# Fitting a Minibinder to a DUF1599 Protein

Let's start with a leucine. It sits in a helix of our target, a DUF1599 domain-containing protein, directly after two acidic residues, so an approaching binder meets grease and charge side by side.

Here is the target: MGEQSKNTDADRFKDITDKMSDTYKRKNHDYGNAFSEMYDELGINYGYGKIREKVNRIKTLKDNEAQVANEPLEDALLDCANYCILTLMEYQKRKEHGTD

And here is our starting minibinder, 83 residues long: QSENWTIEGLDVIADIGELVKELGKDQRKILRKFARIIFRNRALEDREKLKEAFSEFIEYLEEKGAPEELIEGLKRIKEKHLN

Predicted structure:
Amino acid sequence: MGEQSKNTDADRFKDITDKMSDTYKRKNHDYGNAFSEMYDELGINYGYGKIREKVNRIKTLKDNEAQVANEPLEDALLDCANYCILTLMEYQKRKEHGTD
Amino acid sequence: QSENWTIEGLDVIADIGELVKELGKDQRKILRKFARIIFRNRALEDREKLKEAFSEFIEYLEEKGAPEELIEGLKRIKEKHLN
Repeated sequence: MGEQSKNTDADRFKDITDKMSDTYKRKNHDYGNAFSEMYDELGINYGYGKIREKVNRIKTLKDNEAQVANEPLEDALLDCANYCILTLMEYQKRKEHGTD
Repeated sequence: QSENWTIEGLDVIADIGELVKELGKDQRKILRKFARIIFRNRALEDREKLKEAFSEFIEYLEEKGAPEELIEGLKRIKEKHLN
């Protein structure tokens, strides 16, 4: 019960976001910046479309009677969060450069 | 300007984004150019325009002998959403 055993929810949150960051670095190295390239062509609706796809996948998976603990639902949740972050990143870049 | 994309348009674009990951650099460029064309011609706002654009693009690629992966990927997307 020492002070080193602290907020396990915060630790879990950090662990998840650290893993997402590592995955992003690997995929960006391997695939280039495919999301950014498509966002450049199509704008925020590309991000919305990717997010919507993952929400639909979550909807399908959450009602799975098998109660799969780790595989498809966890991946769908992480993918959804990932595309929200990617979309936010593109949105922020455009706001930083202004209205040119 | 306000978006008026159809549900089919949103679904198609999301699947194009997945297909892009499966392709090499040259094929990804072709697919991005197609995405730009359907966007600029407002085909994402009209299911019938989008269906027509897909069919014409697939026929064009078949005539030019484009790689099977690209053609089959586009056919899967069209069949899934634009039947």

Every structure and binding change in this ranked series of variants is a computational prediction, not an observation.

At the outset, the binder's first helix lies against the target's Leu42, Tyr46 and Tyr48 and its charged Lys50, Arg52 and Glu53. The second helix also touches Leu42 and offers arginines to the target's Glu37 and Glu41. Each trial changes the best binder so far, which we'll call the working design.

## Around the target's Arg52, Leu42 and Lys50

We begin with Ile7Asp, and scoring it suggests better binding. In the first helix, isoleucine rests against the target's Arg52, whereas aspartate forms a salt bridge with it, and the binder's Leu10 now touches that arginine too. Pairing opposite charges plausibly explains the gain. We keep Asp7.

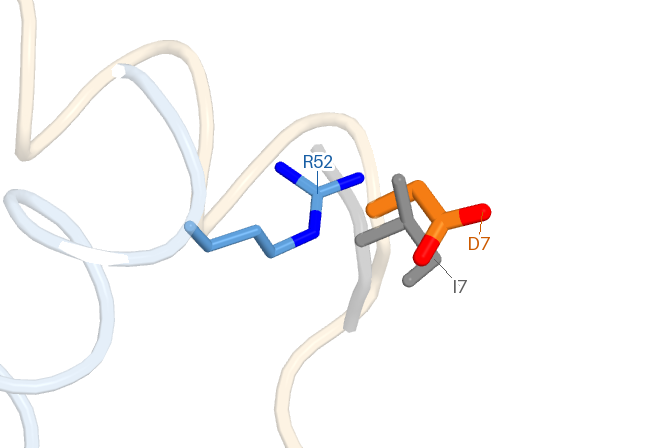
Ile7Asp beside the target's Arg52, with the old side chain gray, the new one orange and target residues blue. Only one of the repeated predictions is pictured each time, with dashes for its possible hydrogen bonds; the text counts only contacts that most of the models share.

Compared with the working design, the binder carrying Phe39Arg shows a predicted loss of affinity. This second-helix position trades nonpolar contact with the target's Leu42 for a salt bridge to Glu41. The binder shifts, and its Trp5 and Ile13 lose packing, which the bridge apparently cannot repay.

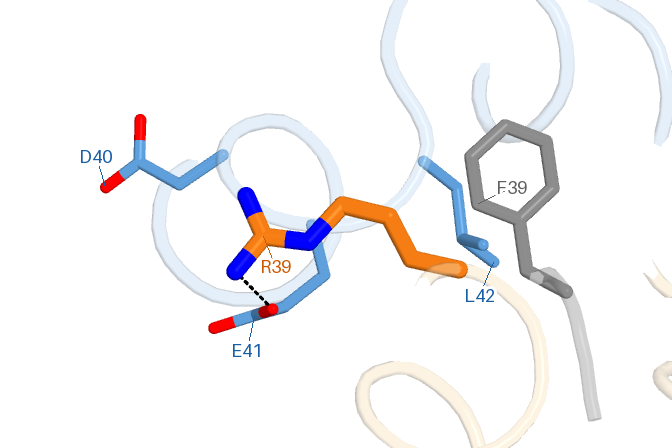
Phe39Arg with the target's Asp40, Glu41 and Leu42.

In the presence of Ala14Asp, modelled binding appears greatly diminished. The first-helix alanine lies against the target's Glu53 and makes a backbone hydrogen bond to Lys50. With aspartate, no reliable bound arrangement emerges, perhaps because a larger, negative side chain is crowded against another acid.

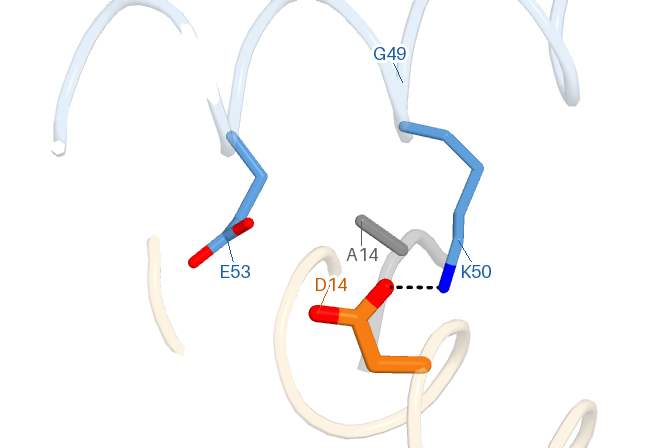
Ala14Asp with the target's Gly49, Lys50 and Glu53.

Scoring Trp5Gln suggests much poorer binding. The tryptophan reaches from a binder loop to rest on the target's Asn45, and without it the binder cannot be placed with confidence. Glutamine may lack the broad, flat surface this contact needs.

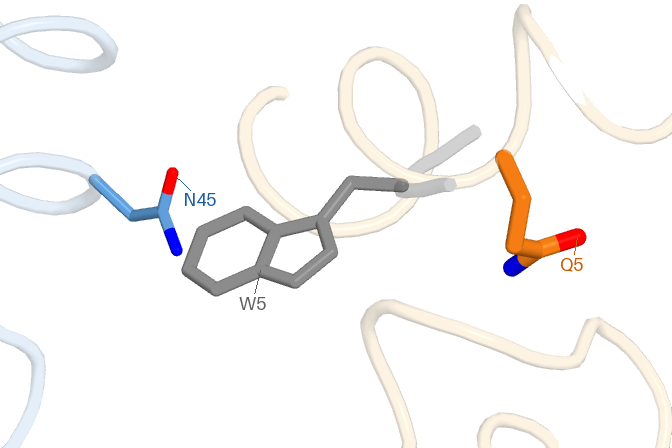
Trp5Gln next to the target's Asn45.

## The acids facing the target's Glu53

Against the working design, Asp15Glu lowers computed affinity. Here the first-helix aspartate has no consistent partner, while the longer glutamate approaches the target's Glu53, probably inviting repulsion. The binder's Glu18 also loses its hydrogen bond to the target's Tyr83.

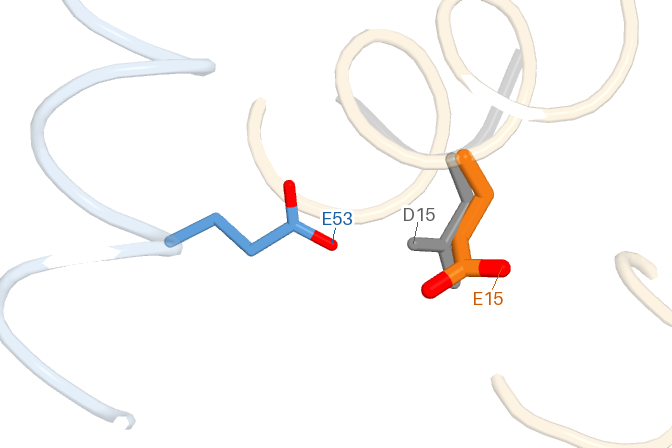
Asp15Glu and the target's Glu53.

With Glu18Asp, one turn along, predicted binding appears enhanced. The shorter acid retains the salt bridge to the target's Lys50, but gives up the hydrogen bond to Tyr83 and sits near Glu53. Those contacts don't explain the gain. Asp18 joins the working design.

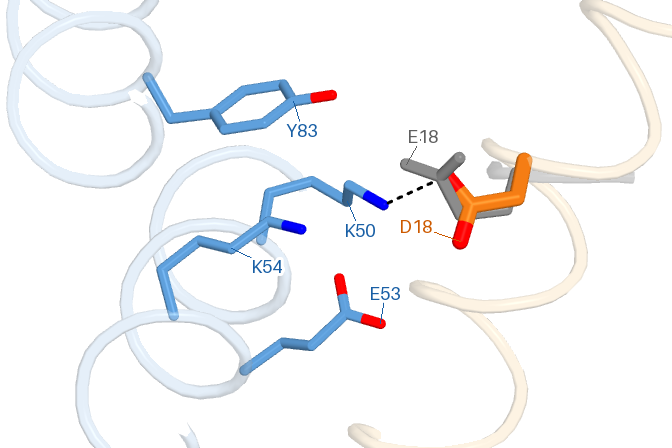
Glu18Asp among the target's Lys50, Glu53, Lys54 and Tyr83.

## The surface from the target's Met38 to Glu53

Scoring Phe39Arg again, now alongside Asp18, suggests far poorer binding. We remove the same ring from the target's Leu42, but this time there is no trustworthy structure to tell us what arginine does instead.

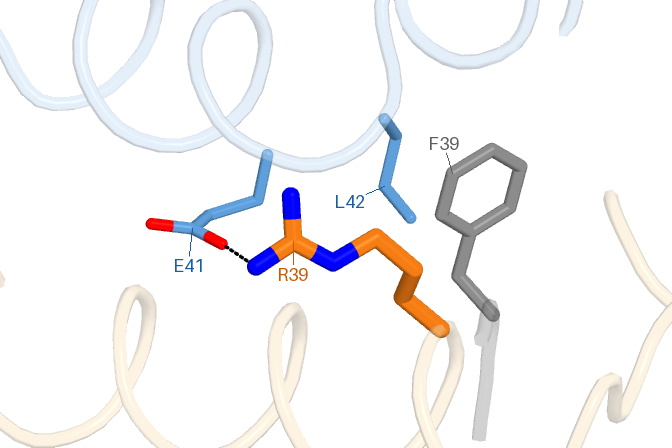
Phe39Arg beside the target's Glu41 and Leu42.

Relative to the working design, the binder carrying Ile16Gln shows a large predicted loss of affinity. Isoleucine only grazes the target's Met38, and the variant's placement is uncertain. So light a contact explains little, though the isoleucine might also support the binder's own first helix.

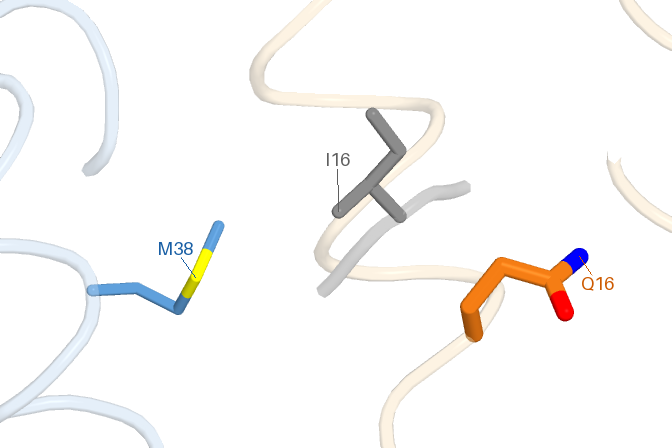
Ile16Gln, with the variant laid onto the earlier design's pose, near the target's Met38.

With Asp18Pro, modelled binding appears sharply diminished. The acid that pairs with the target's Lys50 is gone, and no dependable complex emerges. Proline also lacks the backbone hydrogen a helix relies on, so both charge and shape may suffer.

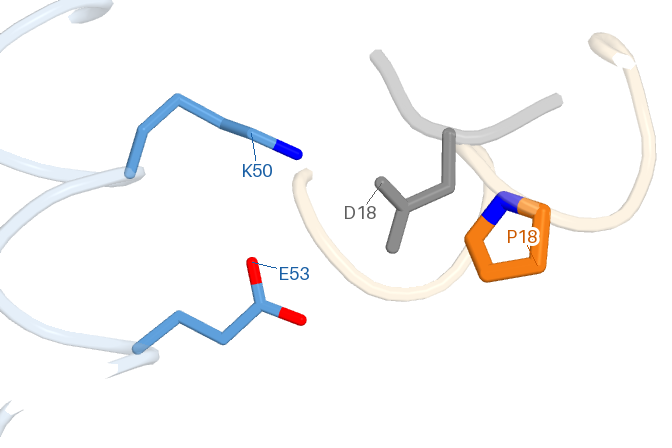
Asp18Pro with the target's Lys50 and Glu53.

Scoring Gly17Tyr/Ala35Val suggests much weaker binding. The first-helix glycine brushes the target's Met38 and Tyr46, and the second-helix alanine sits against Leu42. With both enlarged, the binder finds no convincing position. Crowding is plausible, but we can't assign it to either change.

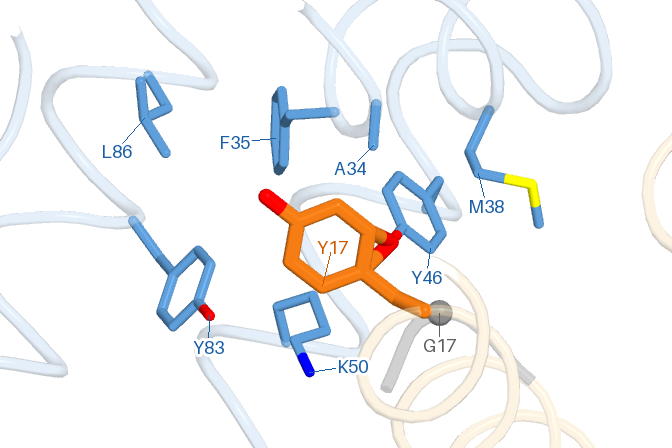
Gly17Tyr amid target residues including Phe35, Met38, Tyr46 and Tyr83.

Compared with the working design, Ile13Val brings a predicted gain in affinity. Valine, one carbon smaller, preserves the first helix's contacts with the target's Leu42 and Tyr46, and the binder's Ile16 now settles against the target's Met38. The helix may simply seat more comfortably. We carry Val13 forward.

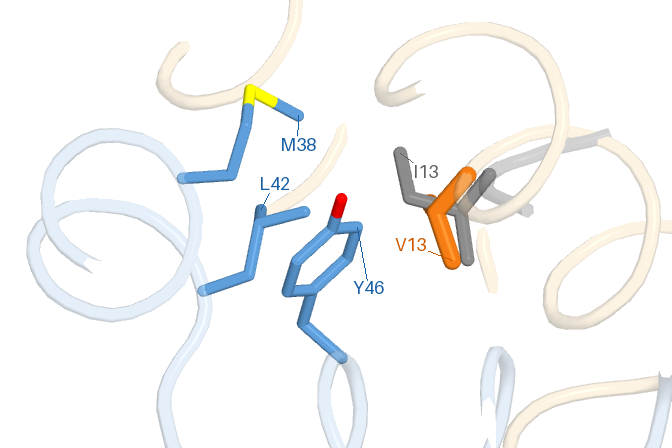
Ile13Val with the target's Met38, Leu42 and Tyr46.

In the presence of Val13Leu, computed binding appears greatly reduced. Valine's fit against the target's Leu42 and Tyr46 gives way to an unresolved arrangement. Shape seems to matter here: valine and isoleucine both branch next to the backbone, while leucine carries its bulk farther out.

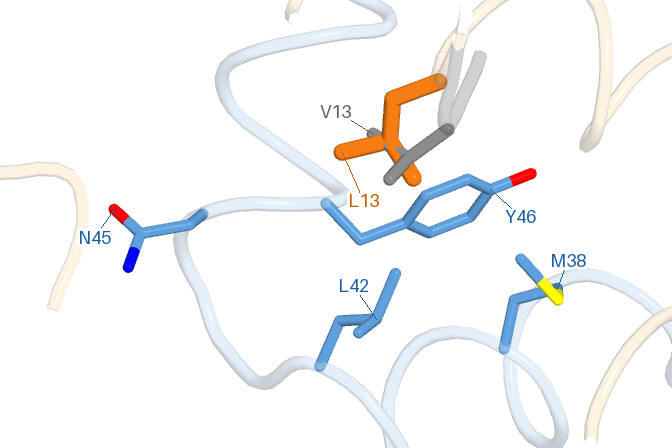
Val13Leu with the target's Met38, Leu42, Asn45 and Tyr46.

Scoring Ala14Asn/Lys21Met suggests far poorer binding. Asparagine keeps alanine's contacts and adds a hydrogen bond to the backbone of the target's Gly49. Farther along the first helix, methionine lies against the target's Tyr31, which lysine only skims. But the binder's Ile16 and Val20 both lose the target's Met38, a possible cost that we can't trace to one change.

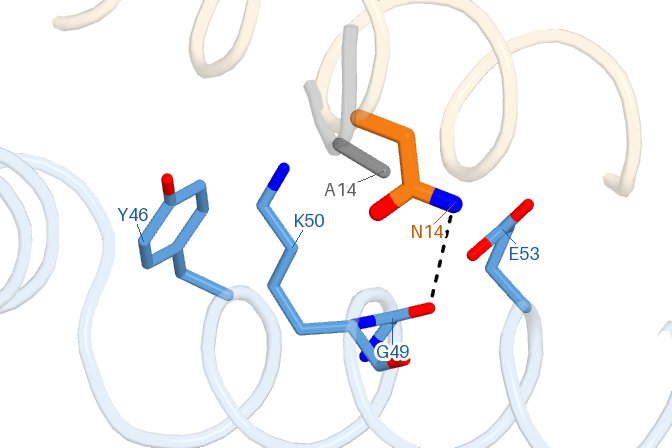
Ala14Asn with the target's Tyr46, Gly49, Lys50 and Glu53.

Against the working design, the binder carrying Asp15Asn shows a large drop in predicted affinity. You might expect otherwise, since Asp15 now lies near the target's Glu53 and neutral asparagine hardly meets it. Packing rearranges elsewhere, with both gains and losses at the target's Met38 and Arg52, leaving no clear explanation.

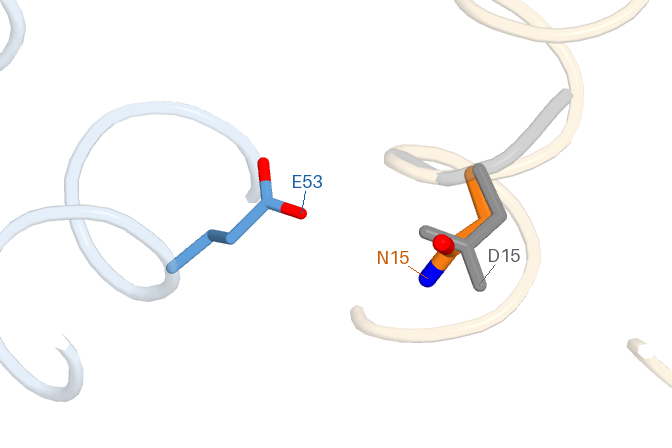
Asp15Asn beside the target's Glu53.

With Ala35Ser, modelled binding appears much diminished. The second helix exchanges alanine's contact with the target's Leu42 for a hydrogen bond to Glu41, and the binder's Lys21 approaches the target's like-charged Lys27. A hydroxyl is probably a poor neighbor for that leucine, even when it finds a partner.

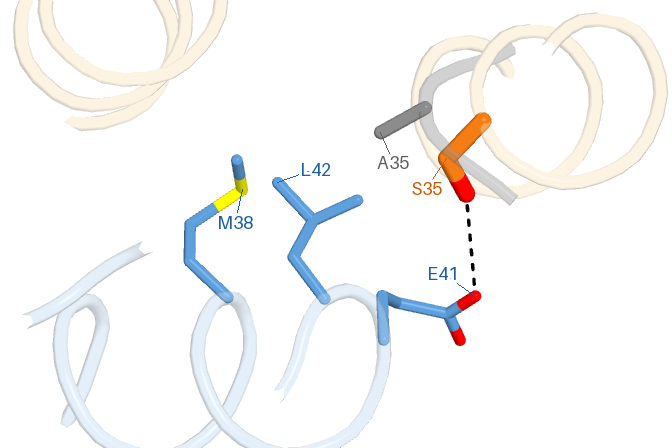
Ala35Ser with the target's Met38, Glu41 and Leu42.

## Around the target's Ala34 and along the binder's first helix

Scoring Val20Phe/Phe39Arg suggests better binding. Valine touches the target's Met38, while phenylalanine spreads across Ala34, Glu37 and Met38. The binder's Arg39 now maintains contact with the target's Leu42 and hydrogen-bonds to the backbone of Glu41. The binder's Arg28 and Arg32 gain salt bridges to the target's acidic patch, although its Ile16 loses packing.

Since Phe39Arg alone fares poorly in earlier backgrounds, the new ring may be what helps, but no trial isolates it. We keep both changes.

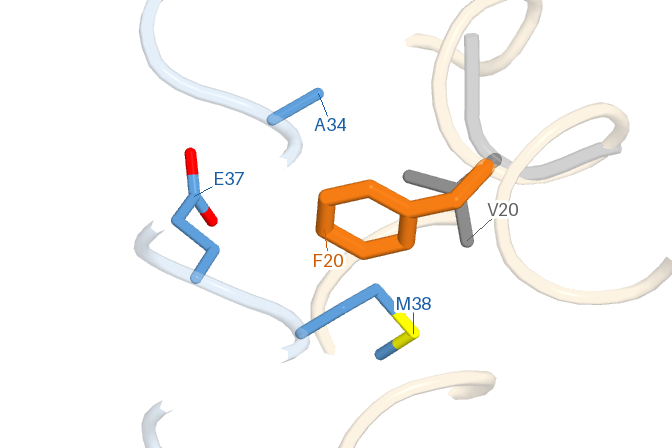
Val20Phe with the target's Ala34, Glu37 and Met38.

Compared with the working design, Gly17Phe produces a large computed loss of affinity. Where glycine makes only glancing contact, the ring meets the target's Tyr31, Phe35, Tyr46, Lys50 and Tyr83. Meanwhile, the binder's Arg32 loses its bridge to the target's Asp40. The added contact may reflect crowding, consistent with the earlier tyrosine variant.

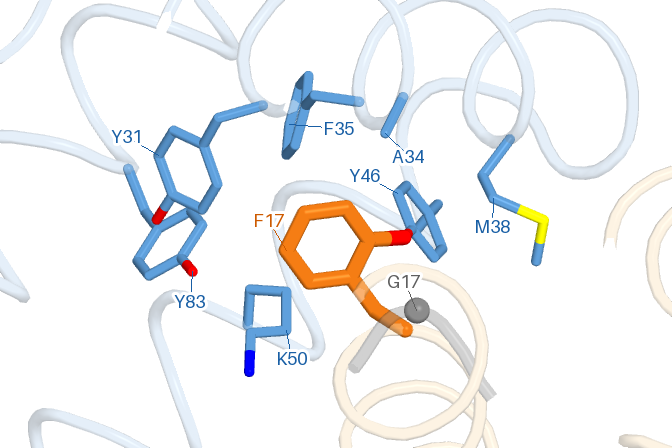
Gly17Phe among target residues including Tyr31, Phe35, Tyr46, Lys50 and Tyr83.

In the presence of Asp7Glu/Ala14Phe, predicted binding appears greatly diminished. Glutamate retains the bridge to the target's Arg52 and reaches Tyr48, while phenylalanine extends beyond alanine's footprint to Tyr46 and Gly49. The binder shifts, and its Trp5 leaves the target's Leu42 and Asn45. Added bulk may displace it, though either change could be responsible.

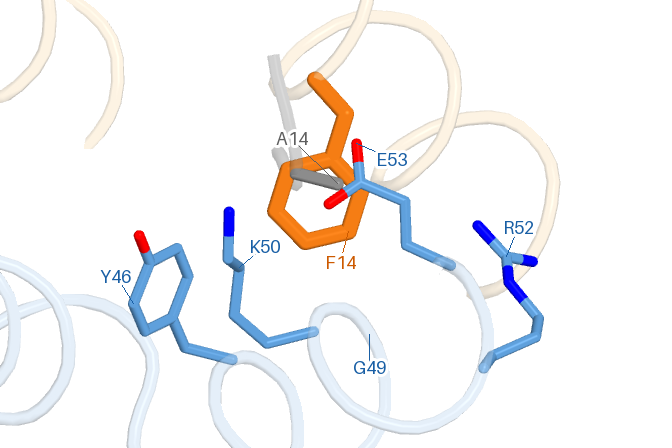
Ala14Phe with the target's Tyr46, Gly49, Lys50, Arg52 and Glu53.

Scoring Asp18Lys/Lys21Arg suggests much poorer binding. The salt bridge to the target's Lys50 and the contact with Tyr31 disappear, and neither new side chain finds a lasting partner. The binder moves, again dislodging its Trp5. Reversing the charge opposite the target's Lys50 is a plausible cause, but the changes aren't tested separately.

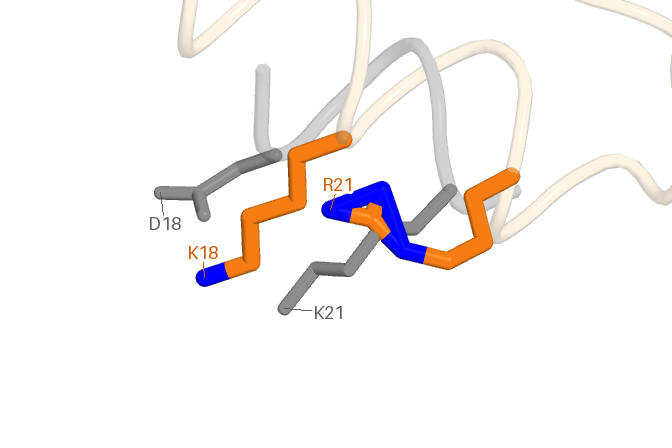
Asp18Lys/Lys21Arg, with the old binder laid onto the new pose.

## The interface as a whole

Our best design carries Ile7Asp/Ile13Val/Glu18Asp/Val20Phe/Phe39Arg. It is predicted to bind far better than the start, with a confidently modelled interface.

Here is its sequence: QSENWTDEGLDVVADIGDLFKELGKDQRKILRKFARIIRRNRALEDREKLKEAFSEFIEYLEEKGAPEELIEGLKRIKEKHLN

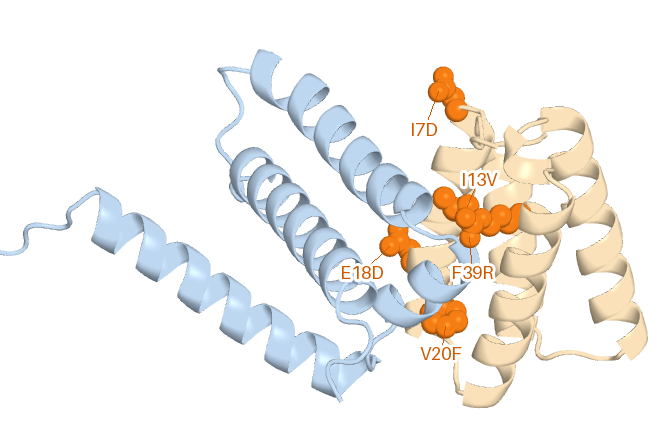
The whole final complex, with the target pale blue, the binder pale orange and side chains that differ from the start as orange spheres.

So what does this target want? The predictions favor acids on the binder's first helix: Asp7 and Asp11 facing the target's Arg52, and Asp18 facing its Lys50. On the second helix, they favor arginines at 28, 32 and 36, opposite the target's Glu37, Asp40 and Glu41.

Between these charges, they favor closely fitted nonpolar side chains. The binder's Trp5, Val13 and Ala35 gather around the target's Leu42, and Leu10 rests on the target's Tyr48 and Arg52. Phe20 covers the target's Met38, with the binder's Arg39 favored only in the design that also has that ring. Isoleucine remains preferred at binder position 16 and aspartate at 15, for reasons the contacts leave open.

Finally, the predictions argue against leucine at binder position 13, proline at 18, serine at 35 and larger residues in place of Ala14 or Gly17. At those last two positions, they favor staying small, even when a bigger side chain touches more of the target.